# Nanobody substitutions against a bacterial ApbE family lipoprotein

Target, an ApbE family lipoprotein: MPAEHRDAARRYRAGLAARKGEATFQVVVGESDLLITATSDLSSVAGGAVRALRGQITSYAALHPDFLDSLSPLPPAPGAPEIVRRMCAAAAAVDVGPMAAVAGAVAMMTAEALSSLSTELLVENGGDLYCISTKERTIGLLADPAQGIALGVRVAADEFPVSFCSSSGRIGHSLSFGRGDLVAVRAGDACLADAAATALANRLGTSRDLTRVTDQAMAWEGIGIEGVFAQLGEKMAVWGRMELTAAALD

Starting nanobody, numbered sequentially along the chain: QVQLVESGGGLVQPGGSLRLSCAASGFIGEYLLDTWVRQAPGKGPEWIAVITGKGTTNRTDSTKGRFTISRDNAKNTLYLQMTSLKPEDTALYYCAKLILDGRGSLHLYRGPGTQVTVSS

Modelled complex:
Amino acid sequence: MPAEHRDAARRYRAGLAARKGEATFQVVVGESDLLITATSDLSSVAGGAVRALRGQITSYAALHPDFLDSLSPLPPAPGAPEIVRRMCAAAAAVDVGPMAAVAGAVAMMTAEALSSLSTELLVENGGDLYCISTKERTIGLLADPAQGIALGVRVAADEFPVSFCSSSGRIGHSLSFGRGDLVAVRAGDACLADAAATALANRLGTSRDLTRVTDQAMAWEGIGIEGVFAQLGEKMAVWGRMELTAAALD
Amino acid sequence: QVQLVESGGGLVQPGGSLRLSCAASGFIGEYLLDTWVRQAPGKGPEWIAVITGKGTTNRTDSTKGRFTISRDNAKNTLYLQMTSLKPEDTALYYCAKLILDGRGSLHLYRGPGTQVTVSS
């Protein structure tokens, strides 16, 4: 039962986001564990897309030994695959290593590969979500089992595509409302959202850092950051396009 | 600084109605999310209803539409209108508020609650 908090967070996010008649399915390739909601079960095609994207990353890393380990931006080599180029660009924009964008990149580019097959695509890779939709959605942020509620962000039908990417600073992810640590970033580009969530989480040491995190996210509005939610312990801060709402937990 | 005080509870017969109030004082900032929660004897807390700062409401299915949340911003007061009350609605009812201050910080406040007892 040790993984039940992580599994509960995934189930609550899927339950808040999904609509009746949609298929939700899992794709696992190596360390990539994606939960996908679409108009139909696209498991086979999605698996192929994830394998291809991972292959591009691993082949590139074999030829460029710093790629996997750098904590600082790296320029892409000439001829780098598109996923690598997008990871490097996002990482450079917020001053982190390229692998900080990997989970968002895989989620986004898997969704892009499937986009001709479904008008609705909610692709989650770990805590990183990329969404294409024609319908209003609620994207889950955290849950409070003691209060029986979950917090999410309302996204209108005309605001897609959008990503919400999260990272943990120094303490593991908590499901308790008002308890834990979490940085969740909204942007159109999931590589950017993922890299920014990593950069901001690295700066979140004490609750006084919460306003520094939201100020930094606001300073990045010009490069595509649309909003942030940050939590450390019982303290929380929010900025930008983050229309908070609540729903019952089951 | 912010204080929440619930009122309007009491003893009521089955089928009756009550309106609970949650008055906020010391308010600084924007209400993002206001909620009512109840806790019956020997049970865990149960969420009842929420209203967001933009006025969107949601409520638990367990009360089958008998309870309605509303807010009067001019009076800084949150309401829960309860109708067709049943003995199983007997509980301590409290409000919780999520407030965004002018510096971008979120604060969660909780009141002490008001008792509702539904009994013949």

Every structure and effect described here comes from computational prediction, not from measurement.

## Variant 1

Q: Are I28T and L33Y together beneficial, detrimental or neutral?

A: Detrimental, by prediction. In the binder's CDR1, Ile28 becomes smaller and polar, while Leu33 becomes a bulky aromatic. Neither design settles convincingly on the target, so contacts cannot explain the loss. The starting design remains the incumbent, the best so far, on which the next variant is built.

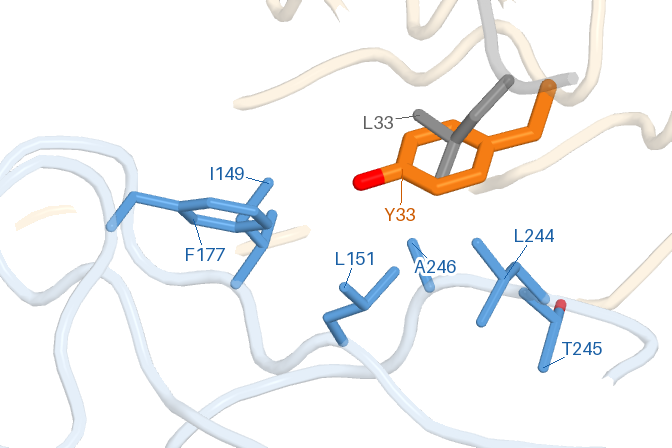
L33Y near target Leu151, Leu244 and Thr245, with the old side chain gray, the new one orange and target residues blue. The close-ups each come from a single predicted structure, whose polar contacts are dashed; the discussion ignores those that don't recur across predictions.

## Variant 2

Q: Would a variant with N58L and G104W outcompete the incumbent for the target?

A: No, it is predicted to lose. Binder Asn58 in CDR2 turns hydrophobic, and flexible Gly104 in CDR3 acquires a large ring. Tryptophan might restrict the loop, but neither design is placed reliably enough to tell.

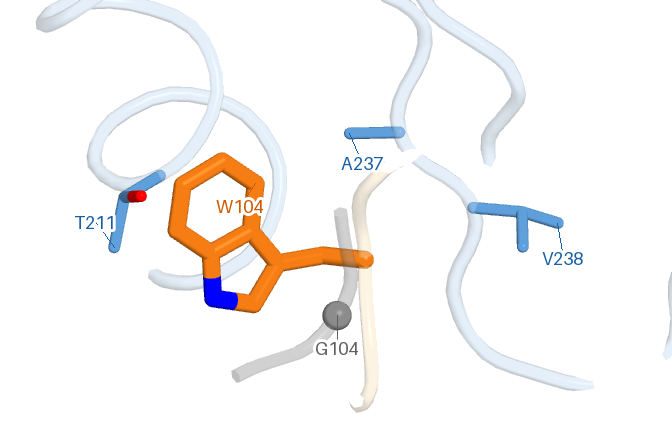
G104W beside target Thr211, Ala237 and Val238.

## Variant 3

Q: Should K54Y and L108V go into affinity maturation?

A: No; they are expected to undermine binding. The binder trades a positive charge in CDR2 for an aromatic ring and shortens a hydrophobic side chain in CDR3. Its position stays uncertain, leaving the cause open.

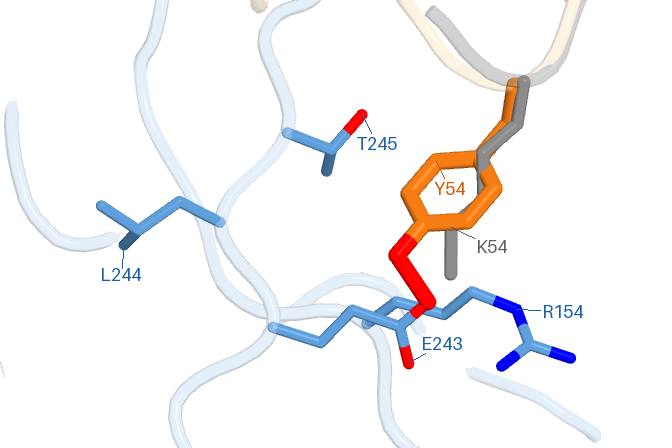
K54Y near target Arg154, Glu243 and Leu244, with the old binder laid onto the new pose.

## Variant 4

Q: Which label fits H107T: beneficial, detrimental or neutral?

A: Neutral, as modelled. Replacing the ring of binder His107 in CDR3 with a small, polar threonine makes little difference, and there is still no dependable interface to inspect. The incumbent stays.

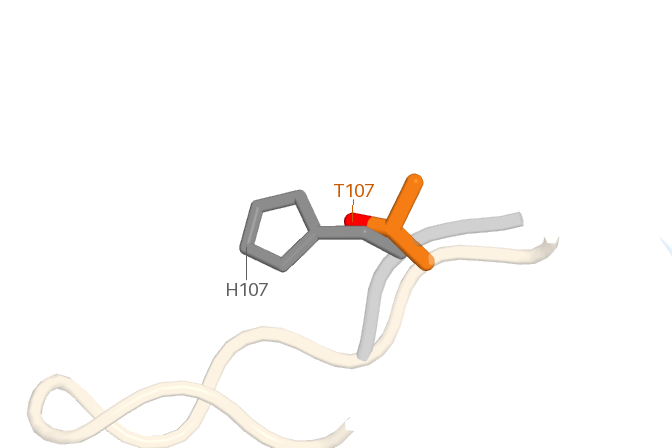
H107T, with no target residue close enough to be drawn.

## Variant 5

Q: Would K54S with T56E beat the incumbent to the target?

A: No, the pair is expected to lose. Removing binder Lys54 and adding a glutamate at 56 makes CDR2 more negative. With neither complex well defined, no particular contact can be blamed.

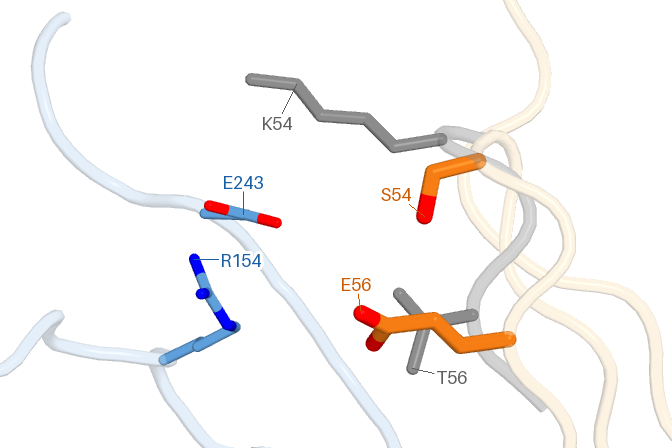
K54S and T56E beside target Arg154 and Glu243.

## Variant 6

Q: Do L33I and V50Y belong in a maturation round?

A: No; predicted binding weakens. The branch of binder residue 33 in CDR1 moves closer to the backbone, and Val50 in CDR2 grows into an aromatic. A poorer fit is conceivable, but the binding geometry remains unresolved.

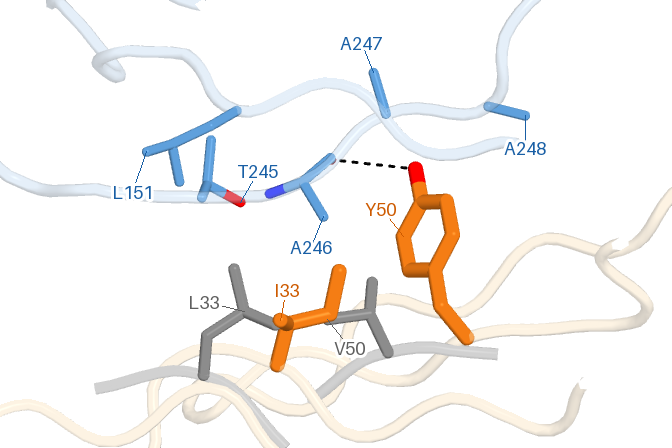
L33I and V50Y near target Leu151, Thr245 and Ala246.

## Variant 7

Q: Is L32I with H107T beneficial, detrimental or neutral?

A: Beneficial, by prediction, and both substitutions enter the new incumbent. The binder, previously hard to place, now takes up a defined position. Its Ile32 in CDR1 rests against Leu244 on a target strand, pairing two hydrophobic side chains, while its Thr107 in CDR3 makes no lasting contact.

Since H107T alone is neutral in variant 4, L32I appears to make the difference, at least alongside Thr107. Whether it acts through that packing or through the shape of CDR1 is unclear.

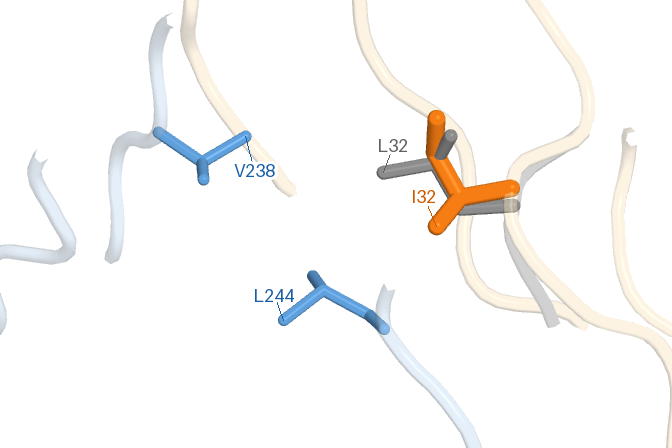
L32I beside target Val238 and Leu244.

## Variant 8

Q: Would a binder carrying S105D and L106M outcompete the incumbent?

A: No, it is modelled as the weaker competitor. In the incumbent's CDR3, Ser105 grazes target Met236 and Ala237. Binder Leu106 nestles among target Phe229, Met236, Val238 and Leu244, and its backbone hydrogen-bonds to that of Met236. The variant loses its defined placement. A charge beside this hydrophobic patch, or a more flexible side chain within it, could be responsible.

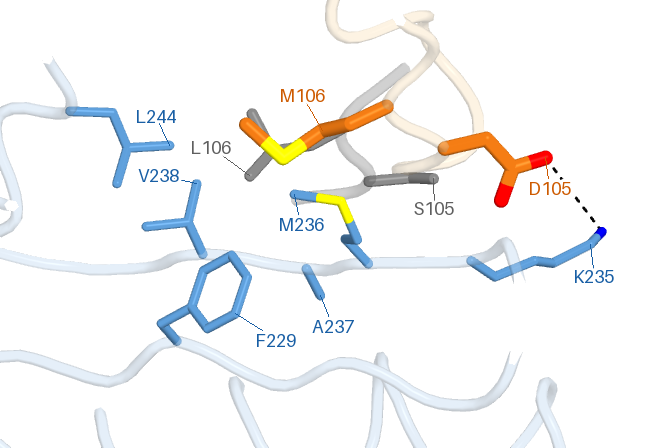
S105D and L106M near target Phe229, Met236, Val238 and Leu244.

## Variant 9

Q: Should L33S be taken into affinity maturation?

A: No; it is predicted to undermine binding severely. Binder Leu33 in CDR1 lies against target Leu244 and Thr245, and with serine there the complex is no longer well defined. This single substitution shows that the position matters, probably because a small, polar side chain cannot cover the strand surface that leucine shields from water.

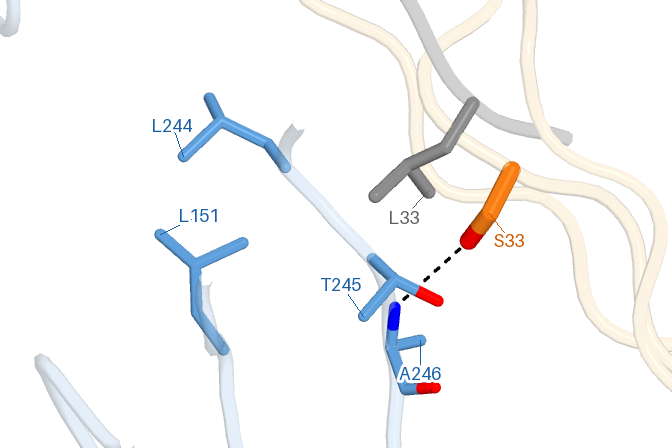
L33S beside target Leu151, Leu244 and Thr245.

## Variant 10

Q: On the present incumbent, are K54S and T56E beneficial, detrimental or neutral?

A: Detrimental in the prediction, as in variant 5. In the incumbent's CDR2, Lys54 leans on Glu243 in a target loop, while Thr56 has no consistent partner. The variant cannot be placed with confidence. A more negative CDR2 plausibly suits that acidic neighbour poorly, though the two substitutions are not separated.

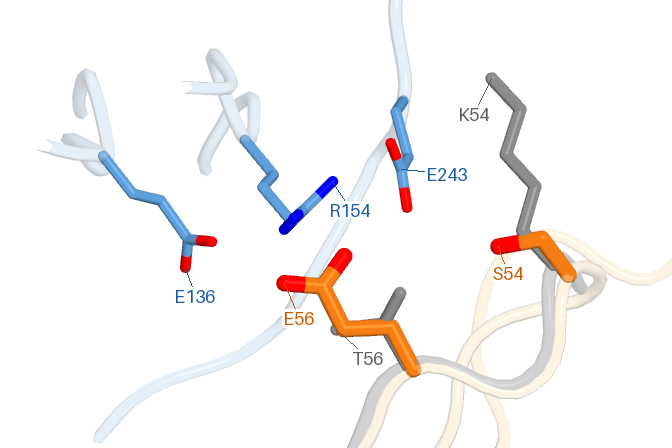
K54S and T56E near target Glu136, Arg154 and Glu243, with the variant laid onto the earlier design's pose.

## Variant 11

Q: Would I32L with K54D win a competition against the incumbent?

A: No, it is predicted to lose by a wide margin. The incumbent's Ile32 meets target Leu244, and its Lys54 meets target Glu243; the variant has no clear binding position. It undoes the CDR1 substitution of variant 7 and puts an acid where it could repel Glu243. Either or both may contribute.

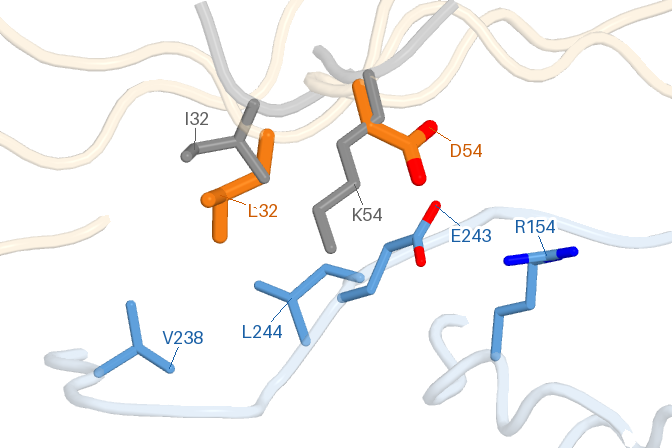
I32L and K54D near target Val238, Glu243 and Leu244, with the variant laid onto the earlier design's pose.

## Variant 12

Q: Should L98Y go into the maturation round?

A: Yes; it is predicted to boost binding greatly, and the variant becomes the incumbent. Binder Leu98 in CDR3 only brushes target Leu151, Met236 and Leu244. Tyr98 presses against Leu151 and Met236 and hydrogen-bonds to target Asp144. Tyrosine seems to suit this mixed surface, with a ring for the hydrophobic residues and a hydroxyl that reaches the acid.

The interface also adjusts elsewhere. Binder Thr52 gains packing and a hydrogen bond with target Glu243, and binder Tyr94 gains a hydrogen bond to target Gln147. Binder Leu106 gives up its contacts with target Phe229 and Leu244.

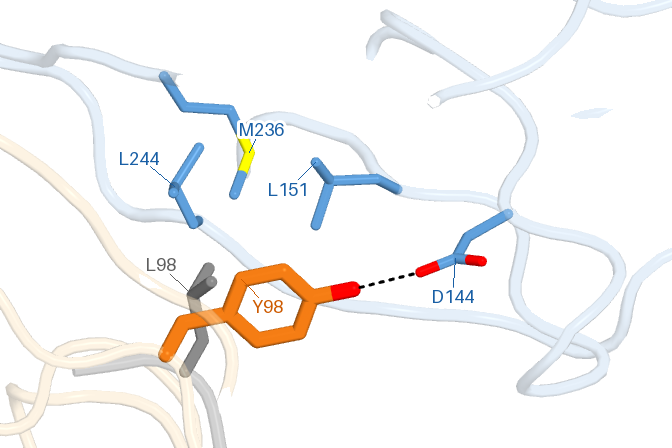
L98Y among target Asp144, Leu151, Met236 and Leu244.

## Variant 13

Q: Which label fits Y98L with S105L: beneficial, detrimental or neutral?

A: Detrimental, as computed. In the binder's CDR3, Leu105 packs against target Thr211, which serine only skims, and Leu106 recovers target Phe229 and Leu244. However, binder residue 98 loses its hydrogen bond to target Asp144 and its close packing, and binder Thr52 lets go of target Glu243. Given variant 12, losing the tyrosine is the likelier cause.

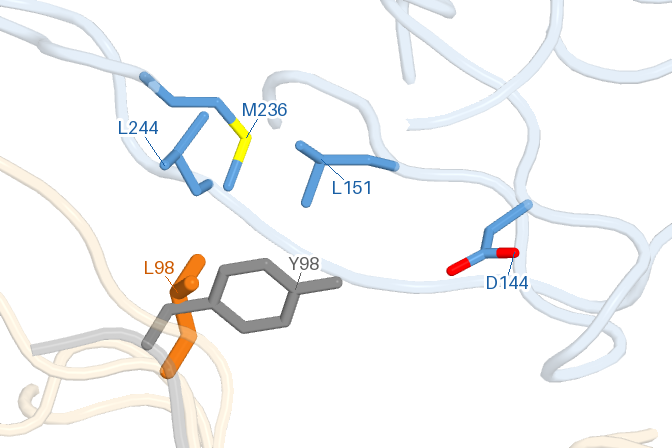
Y98L among target Asp144, Leu151, Met236 and Leu244.

## Variant 14

Q: Would the variant with L106M and L108Y outcompete the incumbent?

A: No, it is expected to fall behind. In the binder's CDR3, Met106 keeps the backbone hydrogen bond and packing with target Met236 but exchanges target Val238 for Leu244. Binder Tyr108 touches target Gln147, as leucine does, and adds a hydrogen bond to it. Meanwhile, binder Tyr98 loses its bond to target Asp144. The new bond may thus come at the cost of a more useful one, though neither substitution is tested alone.

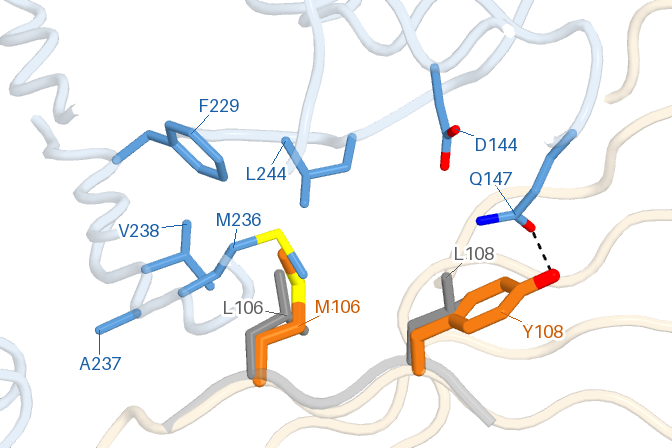
L106M and L108Y near target Asp144, Gln147, Met236 and Val238.

## Variant 15

Q: Do I32N and S105L belong in affinity maturation?

A: Yes; together they are predicted to strengthen binding, and both join the incumbent. Binder Ser105 in CDR3 only skims target Thr211, Met236 and Ala237, whereas Leu105 packs against Thr211 on a target helix. In CDR1, binder Asn32 keeps just a light touch on target Leu244, where isoleucine sits closely, and binder Leu106 regains contact with that residue.

The added CDR3 packing may outweigh what CDR1 gives up, but the credit cannot be divided. In this setting, position 32 apparently need not be hydrophobic.

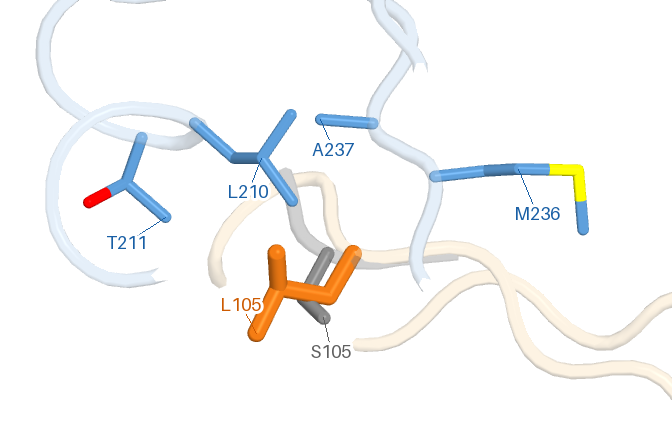
S105L beside target Leu210, Thr211, Met236 and Ala237.

## Variant 16

Q: Are L33Y and T56D together beneficial, detrimental or neutral?

A: Strongly detrimental, by prediction. The incumbent's Leu33 in CDR1 covers target Leu244 and Thr245, and its Thr56 in CDR2 now rests on target Arg154 and hydrogen-bonds to target Glu243. The variant has no reliable placement. Tyrosine may crowd a site that fits leucine, and aspartate may repel Glu243; their shares are unknown.

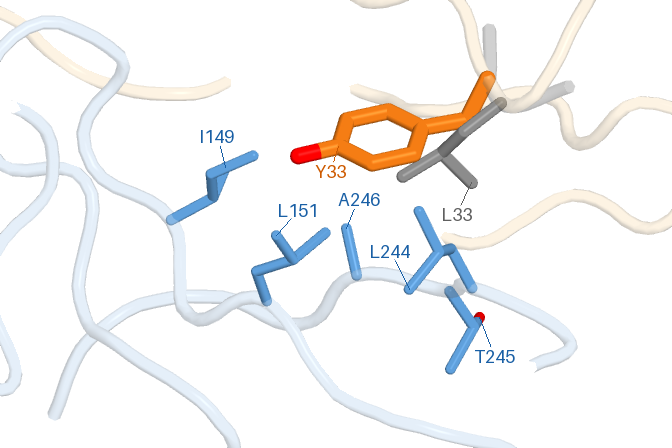
L33Y near target Ile149, Leu151, Leu244 and Thr245.

## The resulting design

The best design is variant 15, which carries L32N, L98Y, S105L and H107T relative to the start. It is predicted to bind far better than the starting nanobody, with a confidently modelled interface.

Final sequence: QVQLVESGGGLVQPGGSLRLSCAASGFIGEYNLDTWVRQAPGKGPEWIAVITGKGTTNRTDSTKGRFTISRDNAKNTLYLQMTSLKPEDTALYYCAKYILDGRGLLTLYRGPGTQVTVSS

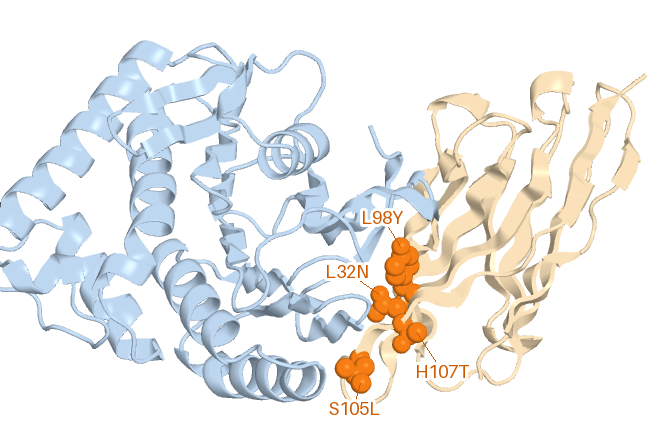
The whole final complex, with the target pale blue, the binder pale orange and the side chains that differ from the start as orange spheres.

## What this target wants from a binder

The predictions favor hydrophobic cover for the target's strands, supported by well-placed hydrogen bonds. The clearest side-chain preferences are tyrosine at binder position 98, reaching target Asp144 and Met236, and leucine at 33, covering target Leu244 and Thr245.

In the modelled CDR3, binder Gly104 and Leu106 pair their backbones with target Val238 and Met236, respectively. Leucines supply the packing: binder Leu100 on target Val238, Leu105 on target Thr211, Leu106 on target Met236 and Leu244, and Leu108 on target Gln147.

Around target Glu243, the favored binder offers hydroxyls at Thr52 and Thr56 and a positive Lys54. Its framework takes part too, although no variant tests it: Val37, Pro45 and Tyr94 meet target Gln147, while binder Trp47 covers target Ile149 and Ala246 to Ala248.

The predictions argue most directly against serine at binder position 33. From paired substitutions only, they also discourage tyrosine or isoleucine there, replacing Lys54, acids at 54, 56 or 105, and methionine at 106. They favor adding packing while keeping the hydrogen bond from binder Tyr98 to target Asp144 intact.